User: The target is a pentatricopeptide repeat-containing protein from rosids, possibly a single domain, and the binder is a 63-residue minibinder.

Target: MIMLLGRNKKIDMAEELFSQVLEKGLKPDSRMCGEMIGVYLQVGMTEKAMEIYGSMKKWGCSPDKFTFTVLITNLERNGQHQQLLESLKQDCLDHVEFPDKFLKQLQQDKLPVQGDVDGSCCSKYYY

Starting design: SEEELEKLFESFEKAVKDGSLTEEEAKKYLERFLKLPENSPDKEKAEKLAQRIFLYYLKVFLN

Modelled complex:
């Protein structure tokens, strides 16, 4: 509870930093977008996460495995977004190599980043 | 301005390696980055630096 309130204030700063990158005329990459999506989903701001996802094409970056890992694993934990989850799994078919294998690996209910078990928590979704 | 980008990147990476980078110091690095001229001669390097500062901030200060 208390950590979520402190994270909301730091999320505002992360939003500002992301926004300033765009204002500088710089292109965020798929990793920046995926990390910002993950930040929003962890605090339940699904609408803002989907705004980032929906804007990736106009920014010149394409969703990748990291993006879909973040979206799918977090939305599966939250059972309120089943239609969105199905839509994202369909989108994944067009963006990820070997999407059936990828989606099967996610359904194991474990983090796909196995090499970071001993690392920091900020490395959960590395690629 | 390419030299300014390179110096800023090197300073940031050293501070991260030293392990003493506070949230306030990380904000100062981003502020220095944002004050660089918008017409960077190496836009890809500028984009990589922005990515590195942003990802570090998330890793360290949203834990």

How does the binder sit?

Model: It uses its second and third helices. On the second, Lys27, Leu30 and Leu34 follow the target's Met13, Leu17 and Gln20. On the third, Lys43 and Glu47 hydrogen-bond to the backbone of a target loop, while Phe54 nestles among the target's Leu17, Phe18, Met32 and Met36. All structures and outcomes here are computed predictions, not measurements of binding.

User: What does Glu38→Gly do to the binder?

Model: Glu38 only grazes the target's Lys24. The mutation is expected to make little difference. Glycine stays similarly peripheral, so there is probably little to lose, and the starting design remains the parent, the best design so far.

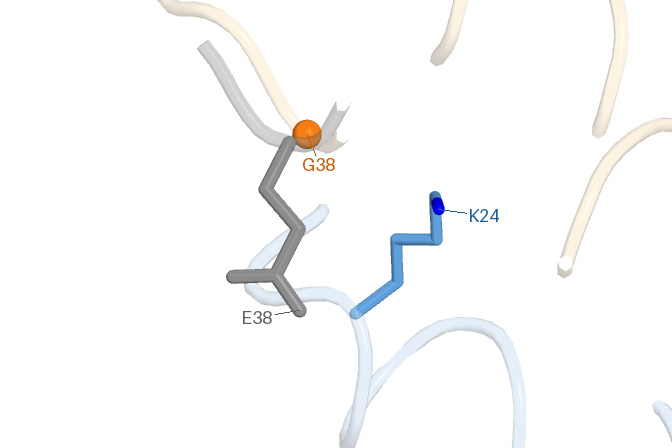
Glu38→Gly near the target's Lys24, with the old side chain gray, the new one orange and target residues blue. These views use one predicted model apiece and draw its polar contacts as dashes; the text goes by what most predictions agree on, which may be fewer bonds.

User: And Asn63→Tyr?

Model: This terminal residue brushes the target's Arg7. The prediction is essentially unchanged. Tyrosine skims the target's Tyr127 instead, trading one marginal contact for another, and is not kept.

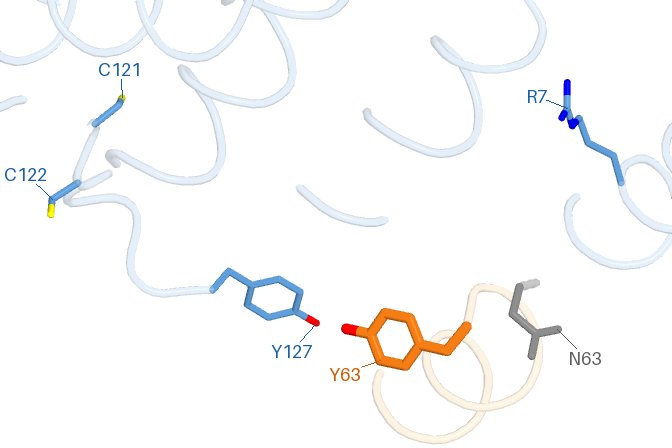
Asn63→Tyr with the target's Arg7, Cys121, Cys122 and Tyr127.

User: What about reversing a charge with Lys27→Glu?

Model: The binder's Lys27 rests against the target's Met13. The swap is expected neither to help nor to hurt. Glutamate keeps that contact, suggesting that it depends little on charge. The parent stays.

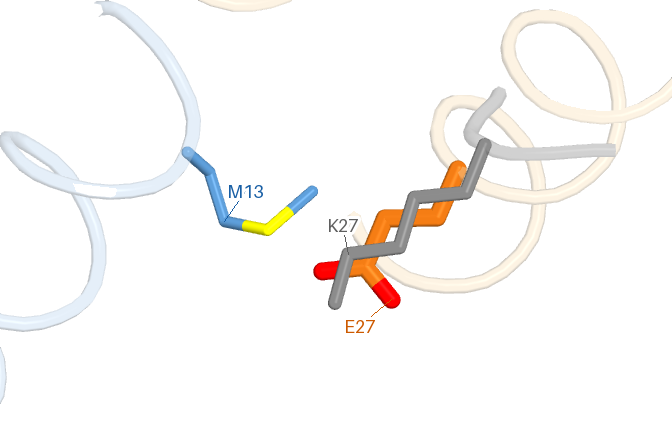
Lys27→Glu beside the target's Met13.

User: How does Leu30→Met fare?

Model: Leu30 lies against the target's Leu17. Methionine is expected to help, and this variant becomes the parent. It touches the same leucine, so the contacts do not explain the gain, though a flexible hydrophobic chain may fit more closely.

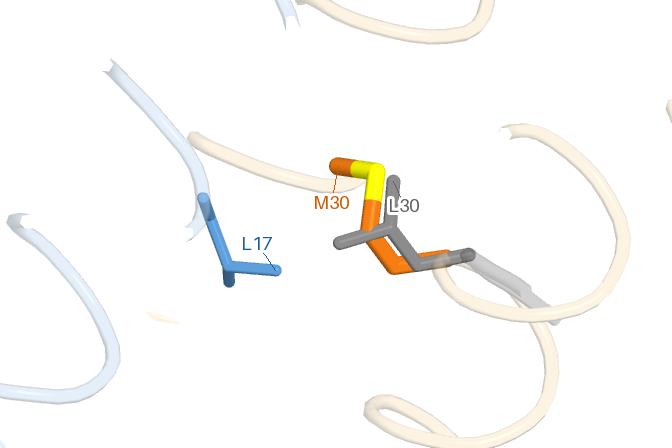
Leu30→Met beside the target's Leu17.

User: What happens with Lys59→Leu?

Model: Lys59 has no lasting contact with the target. The variant comes out level with the parent and is not kept. Leucine just reaches the target's Arg31 and Glu35, charged residues that probably offer it little.

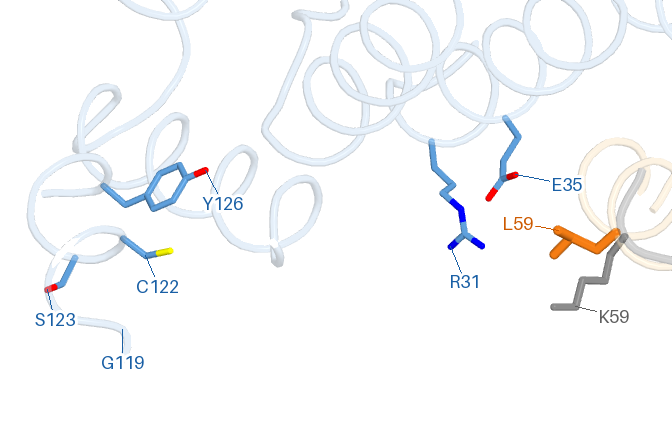
Lys59→Leu with nearby target residues, including Arg31 and Glu35.

User: And Pro37→Ala?

Model: Pro37, in the second helix, lightly touches the target's Lys24. This mutation is expected to help and is carried forward. Alanine makes no steady contact, but the binder's Leu34 gains the target's Val21, and its Glu38 forms a salt bridge with the target's Lys24, while backbone hydrogen bonds to that lysine disappear. Removing proline may let the helix settle differently.

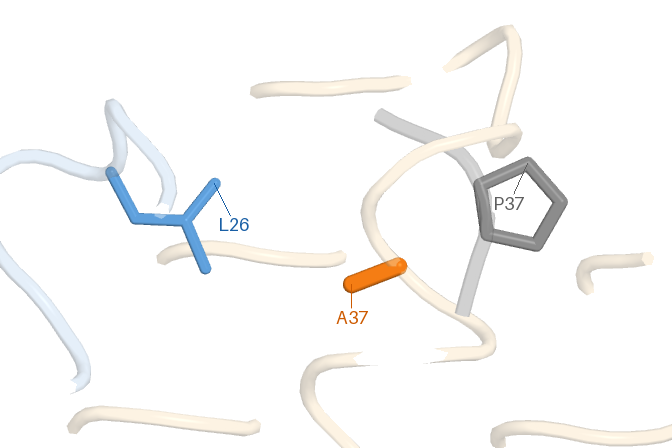
Pro37→Ala near the target's Leu26, with the old binder superimposed on the new pose.

User: What does Leu62→Lys do?

Model: Leu62 contacts the target's Lys10, Ile11 and Val39. Lysine is expected to hurt. It forms a salt bridge with the target's Glu35 but gives up those contacts, and an exposed ion pair probably cannot replace the hydrophobic packing.

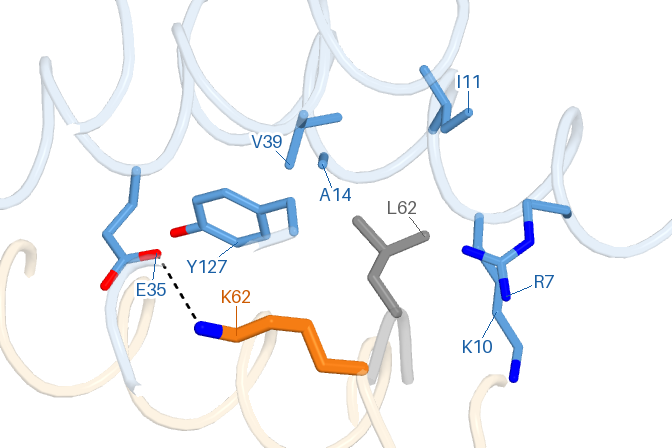
Leu62→Lys with target residues including Lys10, Ile11, Glu35 and Val39.

User: How about Glu23→Ile?

Model: Glu23 lies along the target's Lys10 and forms a salt bridge with it. The change is expected to hurt. Isoleucine touches the target's Lys10 and Met13, but cannot pair with the charge, which may explain the setback.

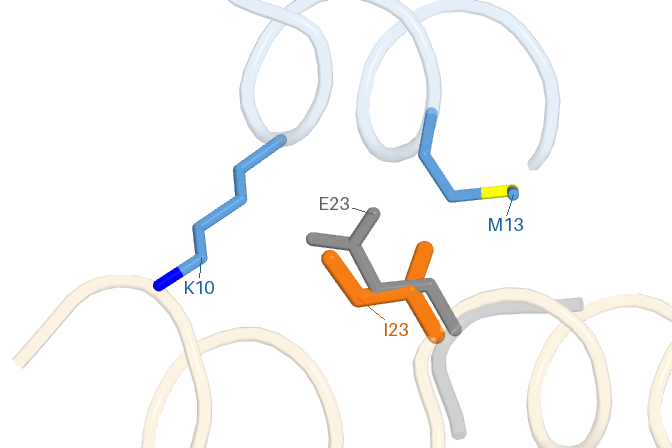
Glu23→Ile beside the target's Lys10 and Met13.

User: And Glu47→Leu?

Model: Glu47 meets the target's loop at Leu26 and Lys27, hydrogen-bonding to the backbone of the latter. Leucine is expected to hurt here. It retains only the target's Leu26, and the likely cost is that a hydrocarbon side chain cannot make the hydrogen bond.

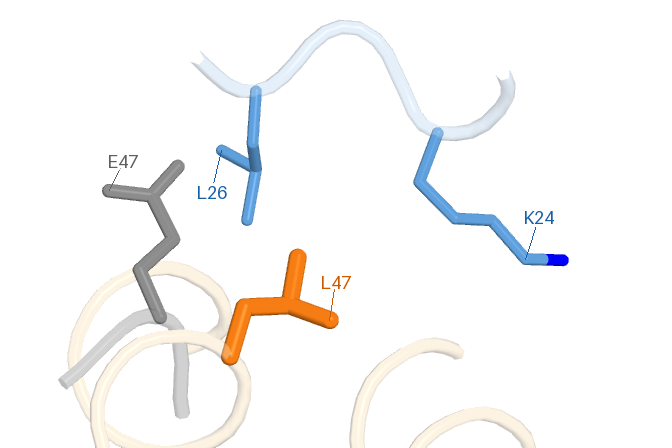
Glu47→Leu near the target's Lys24 and Leu26, with the old binder superimposed on the new pose.

User: What about Glu47→Gly?

Model: This replaces the same loop-binding glutamate, and it too is expected to hurt. Glycine hardly reaches the target's Leu26. Both replacements lose the hydrogen bond, which points to its value, and glycine may also loosen the helix.

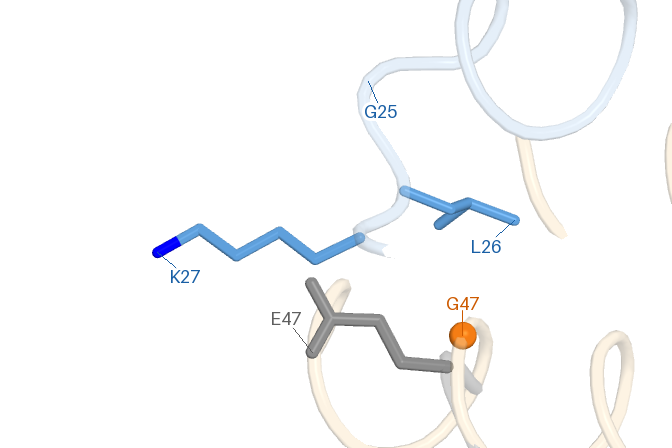
Glu47→Gly with the target's Gly25, Leu26 and Lys27.

User: How does Glu23→Leu compare with the parent?

Model: The parent still pairs Glu23 with the target's Lys10. The variant is predicted to do worse. Like isoleucine, leucine touches the target's Lys10 and Met13 without a salt bridge, so the trouble is probably lost polarity rather than branching.

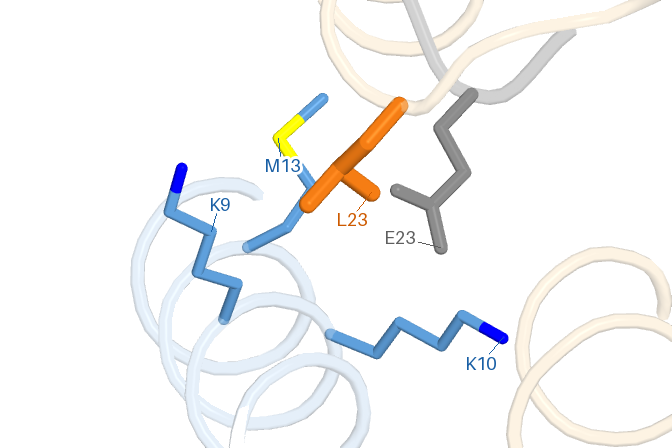
Glu23→Leu with the target's Lys9, Lys10 and Met13.

User: What happens with Leu34→Glu?

Model: Leu34 sits against the target's Gln20, Val21 and Lys24. This mutation is expected to hurt badly. The binder can no longer be placed reliably, so its new contacts are unknown. A charge is plausibly unwelcome beside the target's Val21.

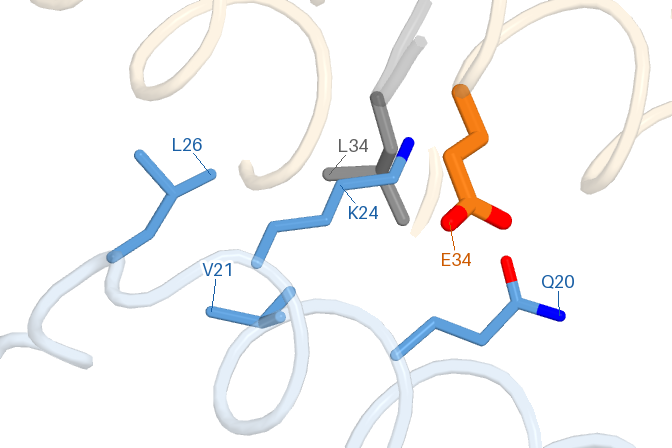
Leu34→Glu with the target's Gln20, Val21, Lys24 and Leu26.

User: And Leu34→Phe?

Model: Here a ring replaces the leucine on that same patch. It is expected to hurt. Phenylalanine keeps those partners and adds the target's Leu17, but the binder's Met30 loses the target's Val21, and its Glu23 loses the salt bridge. The bulk may displace its neighbors.

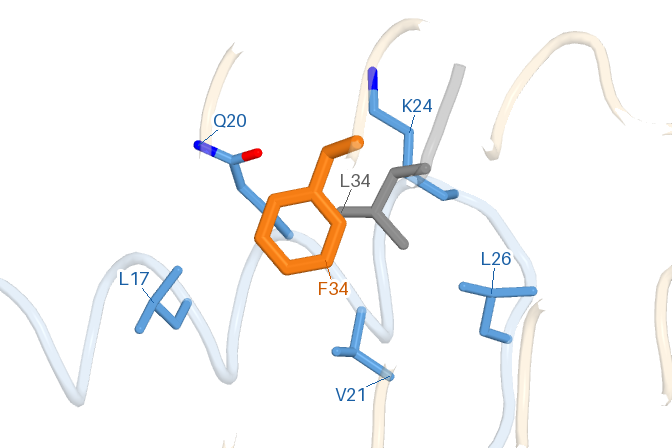
Leu34→Phe with the target's Leu17, Gln20, Val21, Lys24 and Leu26.

User: What does Ala26→Thr do?

Model: The binder's Ala26, in the second helix, makes no steady target contact. Threonine is expected to help, giving a new parent. It makes no steady contact either, so the interface offers no explanation.

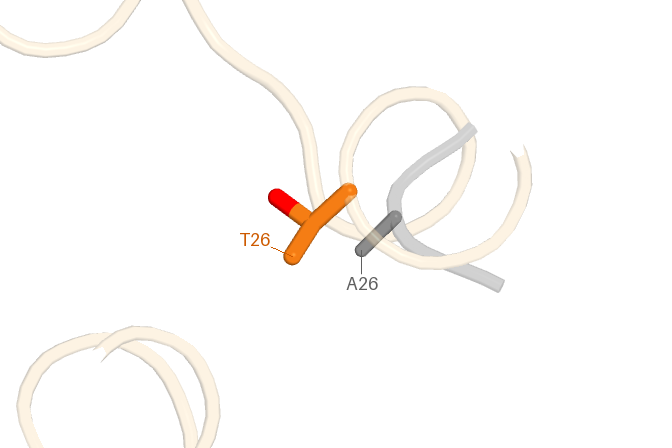
Ala26→Thr, with no target residue close enough to show.

User: How about Ala46→Trp?

Model: Ala46 tucks against the target's Leu26. Tryptophan is expected to hurt. Despite its size it only skims that leucine, and the binder's Glu38 loses its packing against the target's Lys24. There may be too little room for the ring.

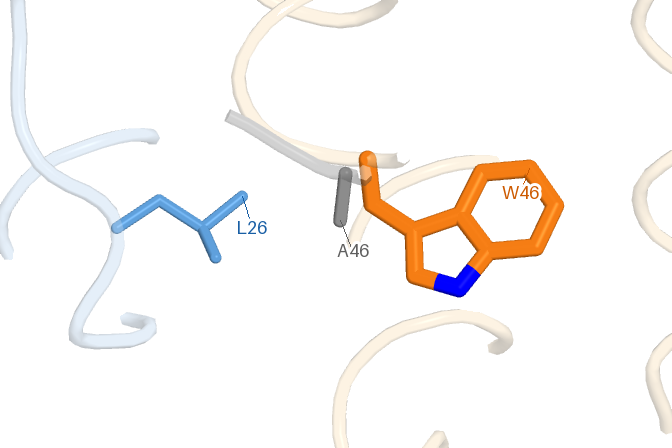
Ala46→Trp beside the target's Leu26.

User: And Phe54→Tyr?

Model: Phe54 is surrounded by the target's Ala14, Leu17, Phe18, Met32 and Met36. No real change is expected, and phenylalanine stays. Tyrosine hydrogen-bonds to the backbone of the target's Ala14 but loses its contact with Met36, so gains and losses may cancel.

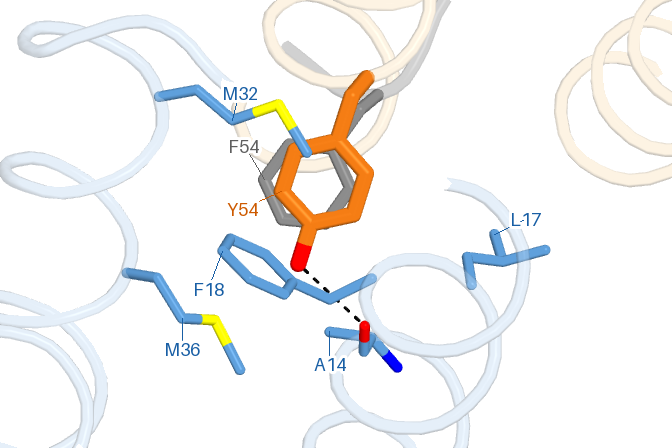
Phe54→Tyr among the target's Ala14, Leu17, Phe18, Met32 and Met36.

User: What does Leu34→Glu do now that the parent carries Thr26?

Model: Leu34 still covers the target's Gln20, Val21 and Lys24. Glutamate is again expected to hurt, though less severely. It hydrogen-bonds to the target's Gln20 but leaves Val21 and Lys24. Together with phenylalanine, this suggests that the site prefers a medium-sized hydrophobic residue.

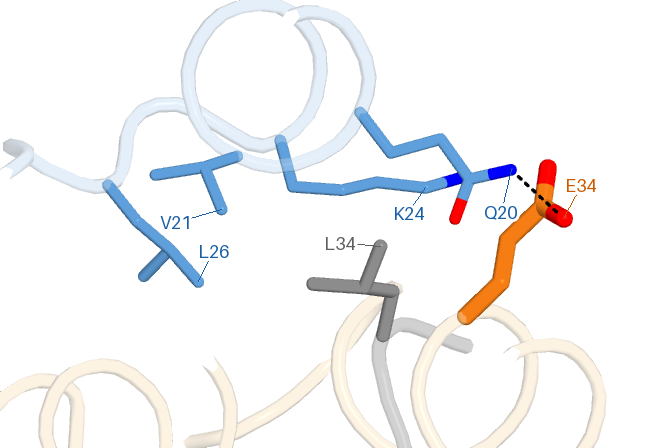
Leu34→Glu in the Thr26 parent, with the target's Gln20, Val21, Lys24 and Leu26.

User: How does Leu58→Ile fare?

Model: Leu58 touches the target's Glu35 and Val39. Isoleucine is expected to help and is kept. It retains only the target's Glu35, and the binder's Glu23 loses its salt bridge, so the contacts do not account for the improvement.

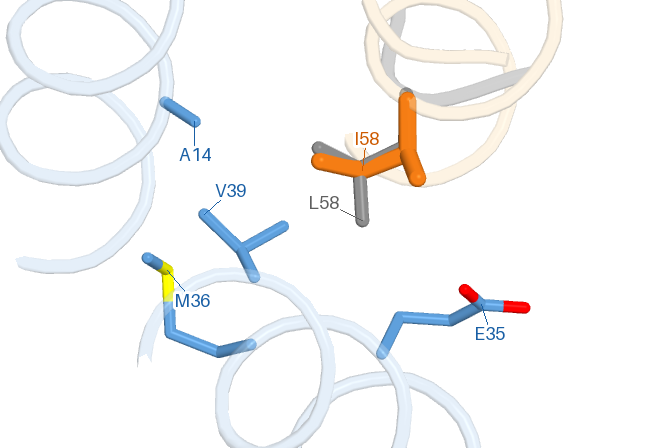
Leu58→Ile with the target's Ala14, Glu35, Met36 and Val39.

User: Which design is best overall?

Model: The one combining Ala26→Thr, Leu30→Met, Pro37→Ala and Leu58→Ile. It is predicted to be far better than the start, with a confidently modelled interface.

Final design: SEEELEKLFESFEKAVKDGSLTEEETKKYMERFLKLAENSPDKEKAEKLAQRIFLYYIKVFLN

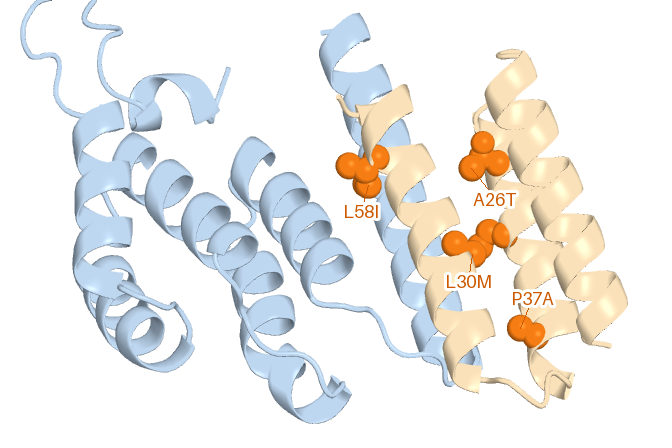
The final complex, with the target pale blue, the binder pale orange and the changed side chains as orange spheres.

User: So what does this target want from a binder?

Model: The predictions favor hydrophobic side chains of fitting size along the target's Leu17 and Val21, with methionine at binder position 30 and leucine at 34. They favor phenylalanine or tyrosine at 54, facing the target's Phe18 and Met32, isoleucine at 58, and leucine at 62 near the target's Val39.

At the target's loop, they favor a small residue at binder position 46 and a glutamate at 47 that reaches the backbone. Glutamate also beats isoleucine and leucine at 23, although the best design does without its salt bridge. Outside direct contact, alanine is preferred to proline at 37, and threonine to alanine at 26.

They argue against glutamate at binder position 34, lysine at 62, bulky rings at 34 or 46, and stripping the polar group from 23 or 47.